Editing a minibinder against a lactose phosphotransferase IIA component

The target is the lactose-specific phosphotransferase enzyme IIA component from Bacillales, part of a bacterial system that imports and phosphorylates sugar. The site is a largely helical surface where nonpolar side chains lie among polar and charged ones.

Target sequence: MDGIELASFEIISSVGAARSSIMEAMQFARQGQFKRAYEKIDEANAYLSDGHKKHVELIQKESSGDQITVTILFMHAEDQFMTTYSLRDVTYEMIAIWEELKSEERPRVK

Starting binder, 65 residues: SEEEEYAKLTPAEKAAFDSMVEADKAIREFIRKALEEGGFTDEDYEKLMKPQKKFLKDLLKVLAQ

In silico complex, binder last:
């Protein structure tokens, strides 16, 4: 496996890890554990940040003038990030809505 | 070409690529439905989760080689 192919799989691995953390956040939020849900979103952000940095470095390396074999996984990396960012953003908003609704259910003291 | 690049993949790499495409489709469908209906059911979550688990499994096989 050459360097570009390995880097492409590592970038996609970061996307997969981020998706796993986002799905864990969903489950924590459904259980009412909102602090832990947000912590899982932070974990996903870290995975996405690391993957994005590797992706940018690979693009910059390609622009160096060397002929680098572009893998099919590298061609689709941006789509994977965009879909995962969308899932994160939707999930974050759903968690925030659930947290707000849960707080409104608390008994009021007169 | 994309066809030429796909043909160069090992069987394990092809499986990971194919499951990556399916995992992506599942996310797009989950988001579309969740936004349309203002939430998601347990069934929706399972439809999202299964392709993601399959993709991660397929990917780990490639990286273990």

All structures and outcomes here come from computation, and real binding may differ. Each trial edits the reference, meaning the best design so far, and is compared with it.

Trial 1. The edit is Met20Gln, in the binder's second helix, where methionine rests against the target's Leu73, His76 and Gln80. In which direction, if any, does predicted binding move?

Result: Downward. Glutamine forms a hydrogen bond to Gln80 but leaves Leu73 and His76. The polar bond probably cannot repay the lost nonpolar contact.

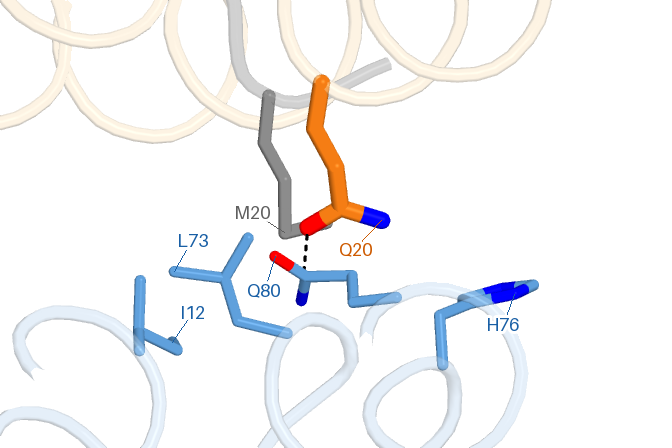
Met20Gln near target Ile12, Leu73, His76 and Gln80, with the old side chain gray, the new one orange and target residues blue. In every panel, a dashed line is a polar contact in that particular model; the discussion ignores those that don't recur across predictions.

Trial 2. Met20Thr is paired with Leu59Met in the third helix. Met20 touches target Leu73, His76 and Gln80, while Leu59 touches target Phe9, Ile12 and Ser13. Would the pair make the modelled binding worse or better?

Result: Worse. Threonine reaches only Gln80. Met59 keeps Ile12 and picks up Leu73 but loses Phe9 and Ser13, and contacts shift elsewhere too. Shortening residue 20 may leave a gap, though the two edits cannot be judged separately.

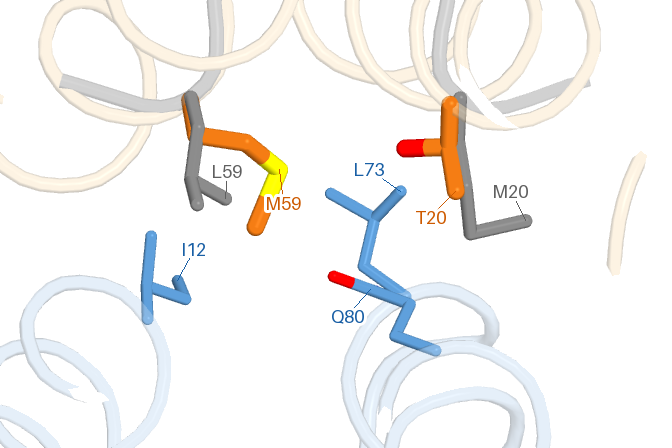
Leu59Met and Met20Thr near target Ile12, Leu73 and Gln80, with the old binder laid onto the new pose.

Trial 3. Met20Arg puts a positive charge on the residue that meets target Leu73, His76 and Gln80. What affinity change is expected?

Result: A large decrease. The prediction finds no reliable bound arrangement, so new contacts cannot be read. A long, charged side chain is plausibly hard to bury here.

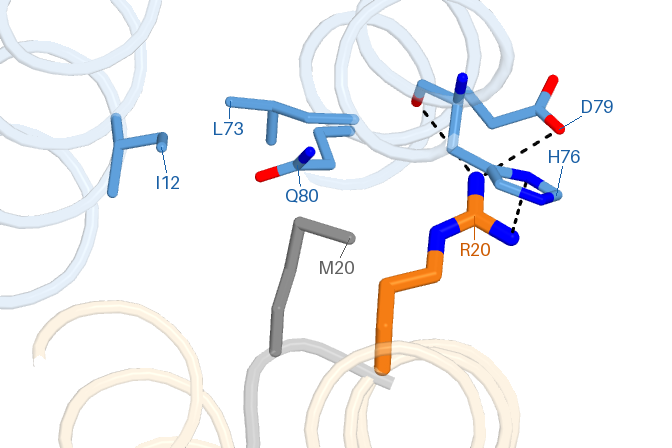
Met20Arg near target Ile12, Leu73, His76, Asp79 and Gln80.

Trial 4. Ile27Val trims a second-helix side chain that lies against target Arg19, Thr83 and Leu87. Which way, if at all, does computed binding shift?

Result: Upward, and this variant becomes the reference. Valine keeps the same partners with one carbon fewer. It may fit more comfortably, but the contacts alone do not explain the gain.

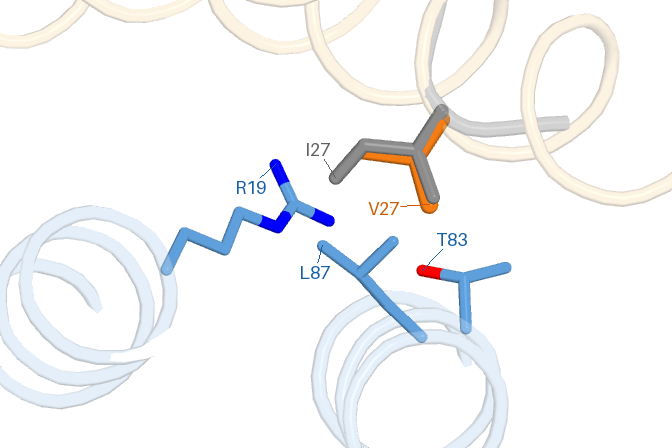
Ile27Val near target Arg19, Thr83 and Leu87.

Trial 5. Tyr45Leu replaces a third-helix ring that covers target Met23, Met26 and Gln27. Is the binder predicted to be worse or better for it?

Result: Worse. Leucine holds only Gln27, although the backbone of binder Phe40 gains a hydrogen bond to target Arg30. Uncovering both methionines is the likely cost.

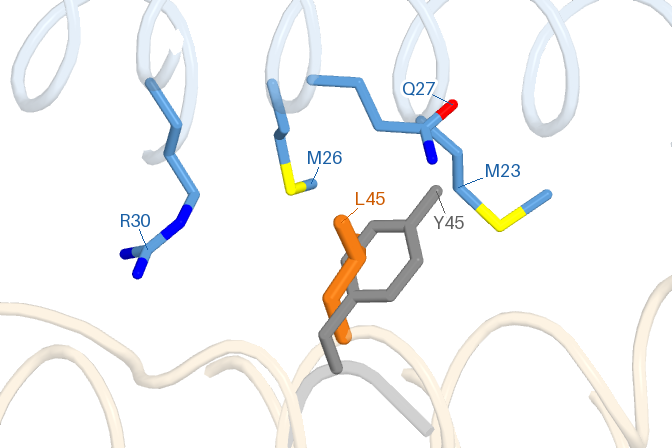
Tyr45Leu near target Met23, Met26, Gln27 and Arg30.

Trial 6. Gln52Glu adds a negative charge in the third helix, where the reference's glutamine forms a hydrogen bond to target Arg19. What is the expected effect on affinity?

Result: A large decrease. Glutamate makes a salt bridge with Arg19 and touches Met23, while contacts around the binder's first helix rearrange. Binder Asp24 already pairs with Arg19, so a further partly buried charge may cost more in lost hydration than it earns.

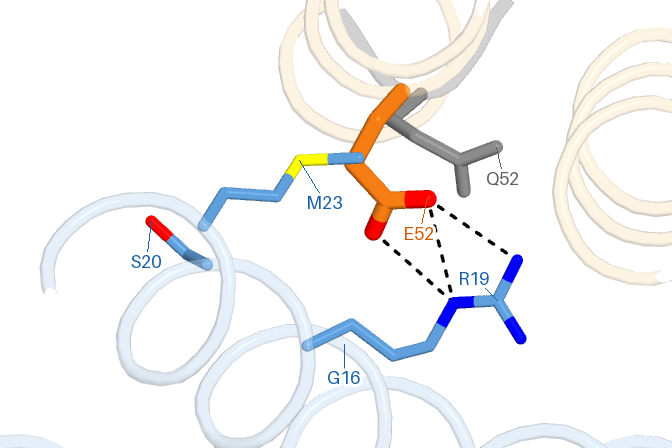
Gln52Glu near target Gly16, Arg19, Ser20 and Met23.

Trial 7. Glu13Met and Gln52His come together. Glu13, in the second helix, has no lasting target contact in the reference, and Gln52 bonds to target Arg19. In which direction, if any, does modelled binding change?

Result: Upward, and both edits enter the reference. Met13 settles against target Met1, Glu5 and Phe9. His52 lies against Gly16, Arg19 and Met23 and forms a hydrogen bond to Ser20. Both plausibly bury more surface while removing or avoiding negative charge, but neither can be credited alone. The first helix rearranges as in trial 6, so that shift is unlikely to explain the difference.

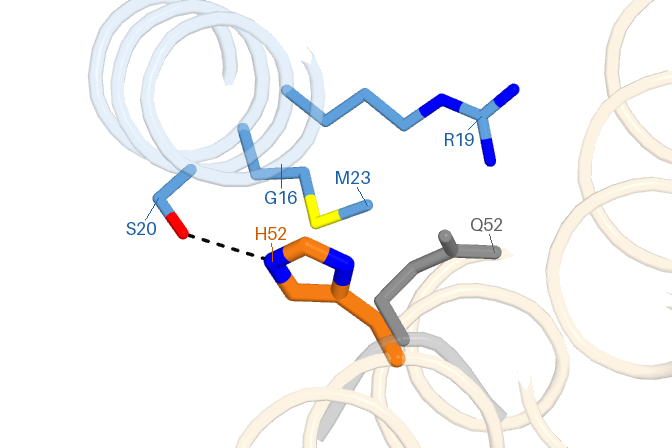
Gln52His near target Gly16, Arg19, Ser20 and Met23.

Trial 8. Tyr45Leu is tried on the updated reference, where tyrosine still covers target Met23, Met26 and Gln27. Would predicted binding be worse or better?

Result: Neither; it stays about the same, and tyrosine is kept. This time leucine retains Met26 as well as Gln27, and binder Met49 also reaches Gln27. That fuller coverage may explain the contrast with trial 5, suggesting that an edit's cost depends on its surroundings.

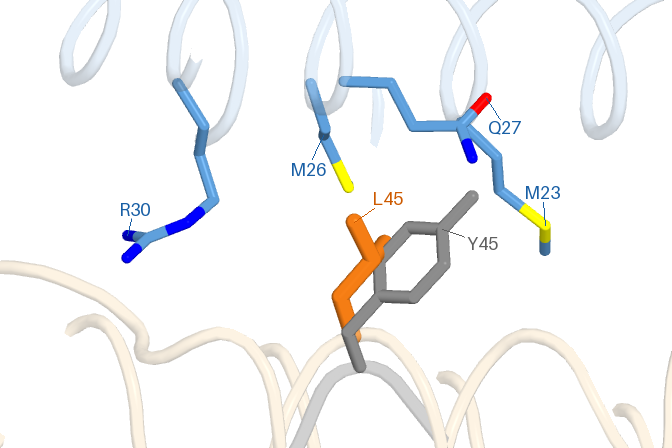
Tyr45Leu near target Met23, Met26, Gln27 and Arg30.

Trial 9. Asp24Glu in the second helix is combined with Phe55Tyr in the third. Asp24 makes a salt bridge with target Arg19 and hydrogen bonds to Gln80 and Thr83, while Phe55 touches target Ile12. How is affinity expected to change?

Result: A large decrease. Glu24 keeps Arg19 and Thr83 but loses Gln80, which now bonds to Tyr55, still resting on Ile12. The longer acid or the added hydroxyl may strain this polar cluster, but the trial cannot say which.

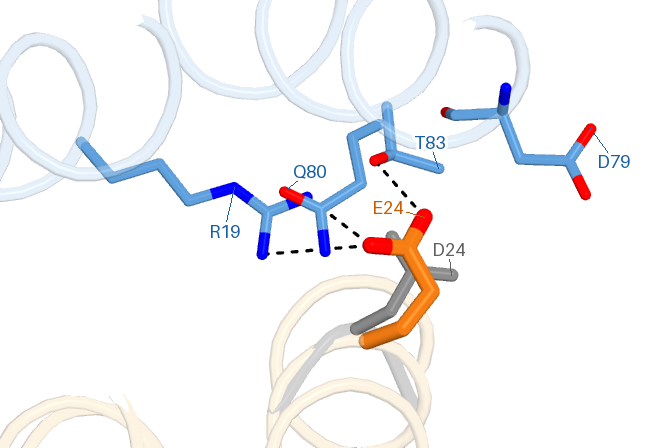
Asp24Glu near target Arg19, Asp79, Gln80 and Thr83.

Trial 10. Phe17Trp and Met20Leu alter neighboring turns of the second helix. Phe17 touches target Ile72, Leu73 and His76, and Met20 now touches Ile12, His76 and Gln80. Which way, if at all, does predicted binding go?

Result: Downward. Both new residues keep the old partners, so the contacts do not account for the loss. A larger ring or a branched chain may fit less well, even though both are nonpolar.

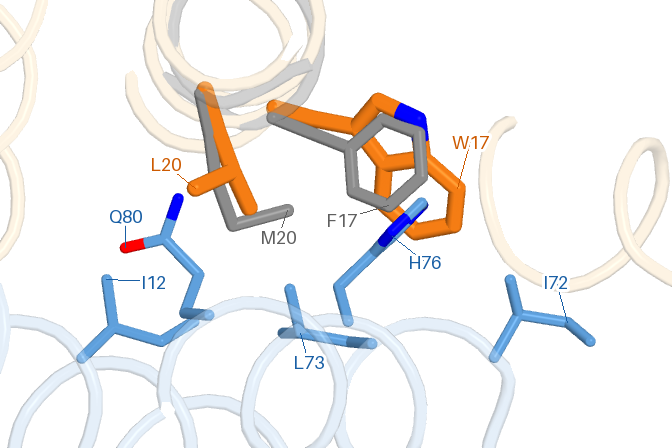
Phe17Trp and Met20Leu near target Ile12, Ile72, Leu73, His76 and Gln80.

Trial 11. Lys8Tyr changes a first-helix residue that has no persistent contact with the target. Would the modelled binding be worse or better?

Result: Worse. Tyrosine finds no stable partner either. The interface offers no explanation, and the effect may lie within the binder itself.

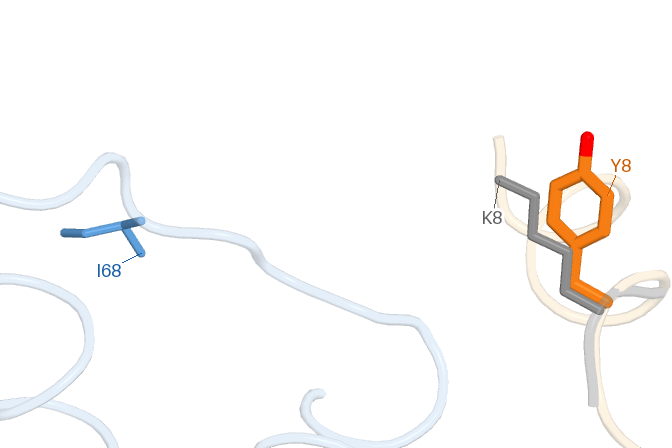
Lys8Tyr with target Ile68.

Trial 12. Leu9Phe enlarges a residue in the loop after the binder's first helix, where leucine only grazes target Glu5. What affinity change is expected?

Result: An increase, and the edit joins the reference. The ring reaches target Ile72 and Leu73, although binder Ala16 loses touch with target Phe9. The gain probably comes from covering a nonpolar patch that leucine no longer reached.

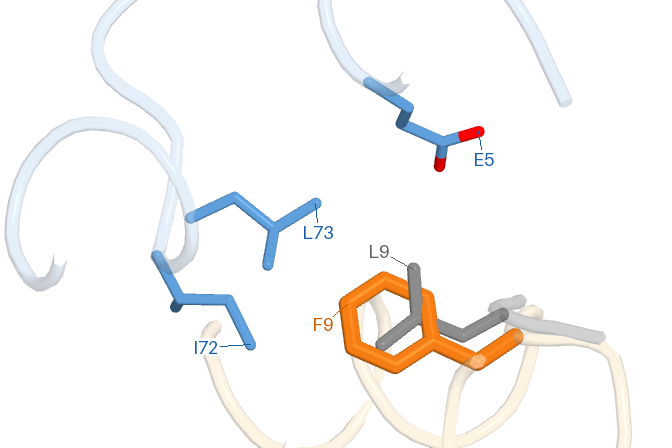
Leu9Phe near target Glu5, Ile72 and Leu73.

Trial 13. Asp24Gln is paired with Leu63Tyr near the end of the third helix. Asp24 bonds to target Arg19, Gln80 and Thr83, and Leu63 leans on target Phe9. In which direction, if any, does computed binding move?

Result: Downward. Gln24 forms hydrogen bonds to Arg19, Asp79 and Thr83, but the salt bridge and the bond to Gln80 are gone. Tyr63 stays on Phe9 and bonds to the target backbone at Phe9 and Glu10, and binder Arg28 pairs with target Asp79. These additions may not replace aspartate's close fit, though either edit could be responsible.

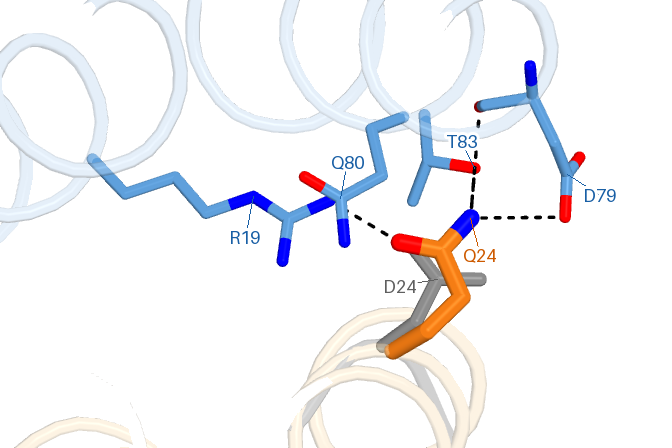
Asp24Gln near target Arg19, Asp79, Gln80 and Thr83.

Trial 14. Tyr6Trp enlarges a first-helix ring that now only brushes target Ile72. Is the binder predicted to become worse or better?

Result: Worse. Tryptophan holds no consistent contact with the target. So faint a lost contact explains little, and the bulkier ring may instead disturb the binder's own packing.

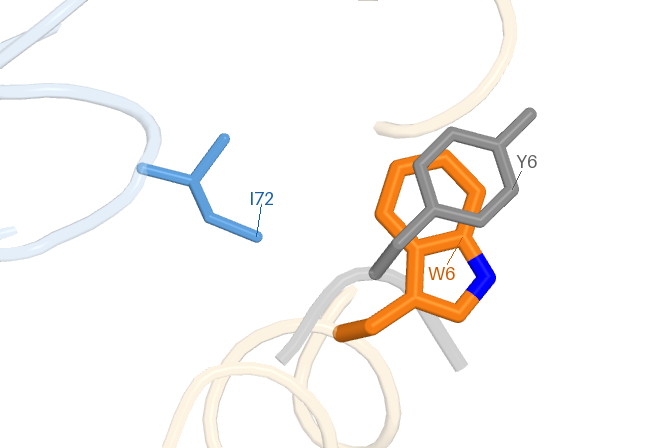
Tyr6Trp with target Ile72.

Trial 15. Val21Leu lengthens a second-helix residue that just skims target His76. What is the expected change in affinity?

Result: None to speak of, so valine stays. Leucine makes firmer contact with His76, but this may add little because binder Phe17 and Met20 already touch that histidine.

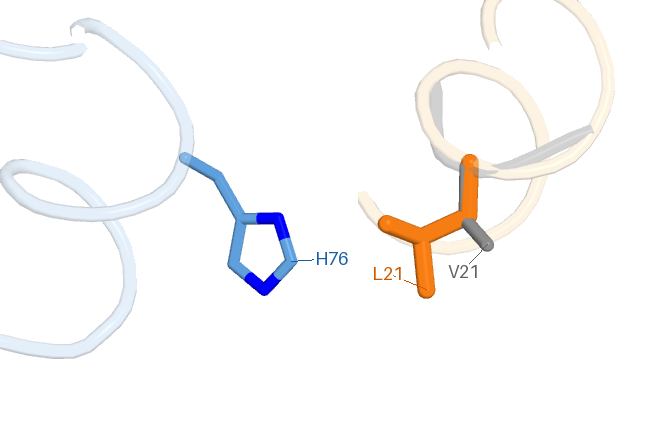
Val21Leu with target His76.

Trial 16. Phe17Met swaps a flexible chain for the ring that lies against target Ile72, Leu73 and His76. Which way, if at all, does predicted binding shift?

Result: Downward. Methionine keeps Ile72 and Leu73 but loses His76. Binder Phe9 also leaves Ile72, and Asp24 loses its hydrogen bond to Gln80. The ring probably both fills this spot and steadies nearby contacts.

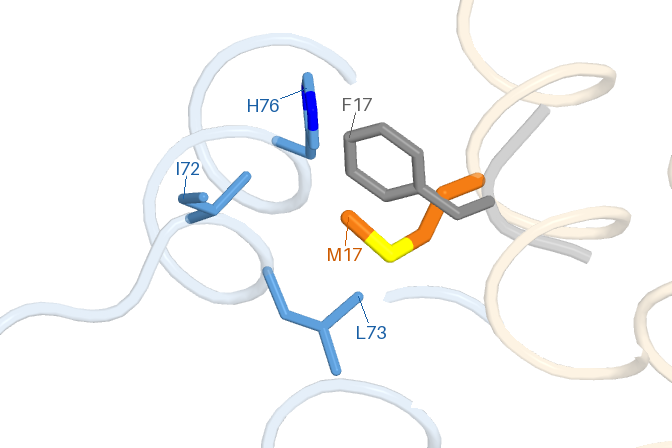
Phe17Met near target Ile72, Leu73 and His76.

The best design overall is the reference from trial 12, carrying Leu9Phe, Glu13Met, Ile27Val and Gln52His. It is predicted to bind far better than the starting binder, with a confidently modelled interface.

Final sequence: SEEEEYAKFTPAMKAAFDSMVEADKAVREFIRKALEEGGFTDEDYEKLMKPHKKFLKDLLKVLAQ

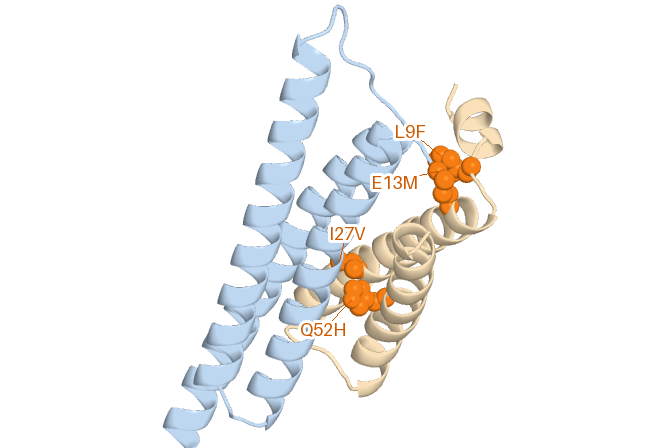
The whole final complex, with the target pale blue, the binder pale orange and side chains that differ from the start as orange spheres.

The predictions favor well-fitted nonpolar coverage of this target. Phenylalanines at binder positions 9 and 17 cover target Ile72 and Leu73, Met20 lies between target Ile12, His76 and Gln80, and a small valine suits position 27. Target Phe9 is surrounded by binder Met13, Leu59, Val62 and Leu63, while Tyr45 covers target Met23 and Met26, a job leucine matches in only one setting. Binder Phe30, Ile31, Leu35 and Phe40 extend the nonpolar contact, and Asp42 pairs with target Arg30, though none of these is tested.

Around target Arg19, the predictions favor keeping the short acid Asp24 and placing histidine at position 52, with the caveats that Asp24 is only ever changed alongside another edit and His52 arrives with Met13. They disfavor polar or charged residues at position 20, glutamate at 52, loss of the ring at 17, and new bulk at 6 or 8 that finds no partner. Added hydrogen bonds and salt bridges do not by themselves signal better predicted binding.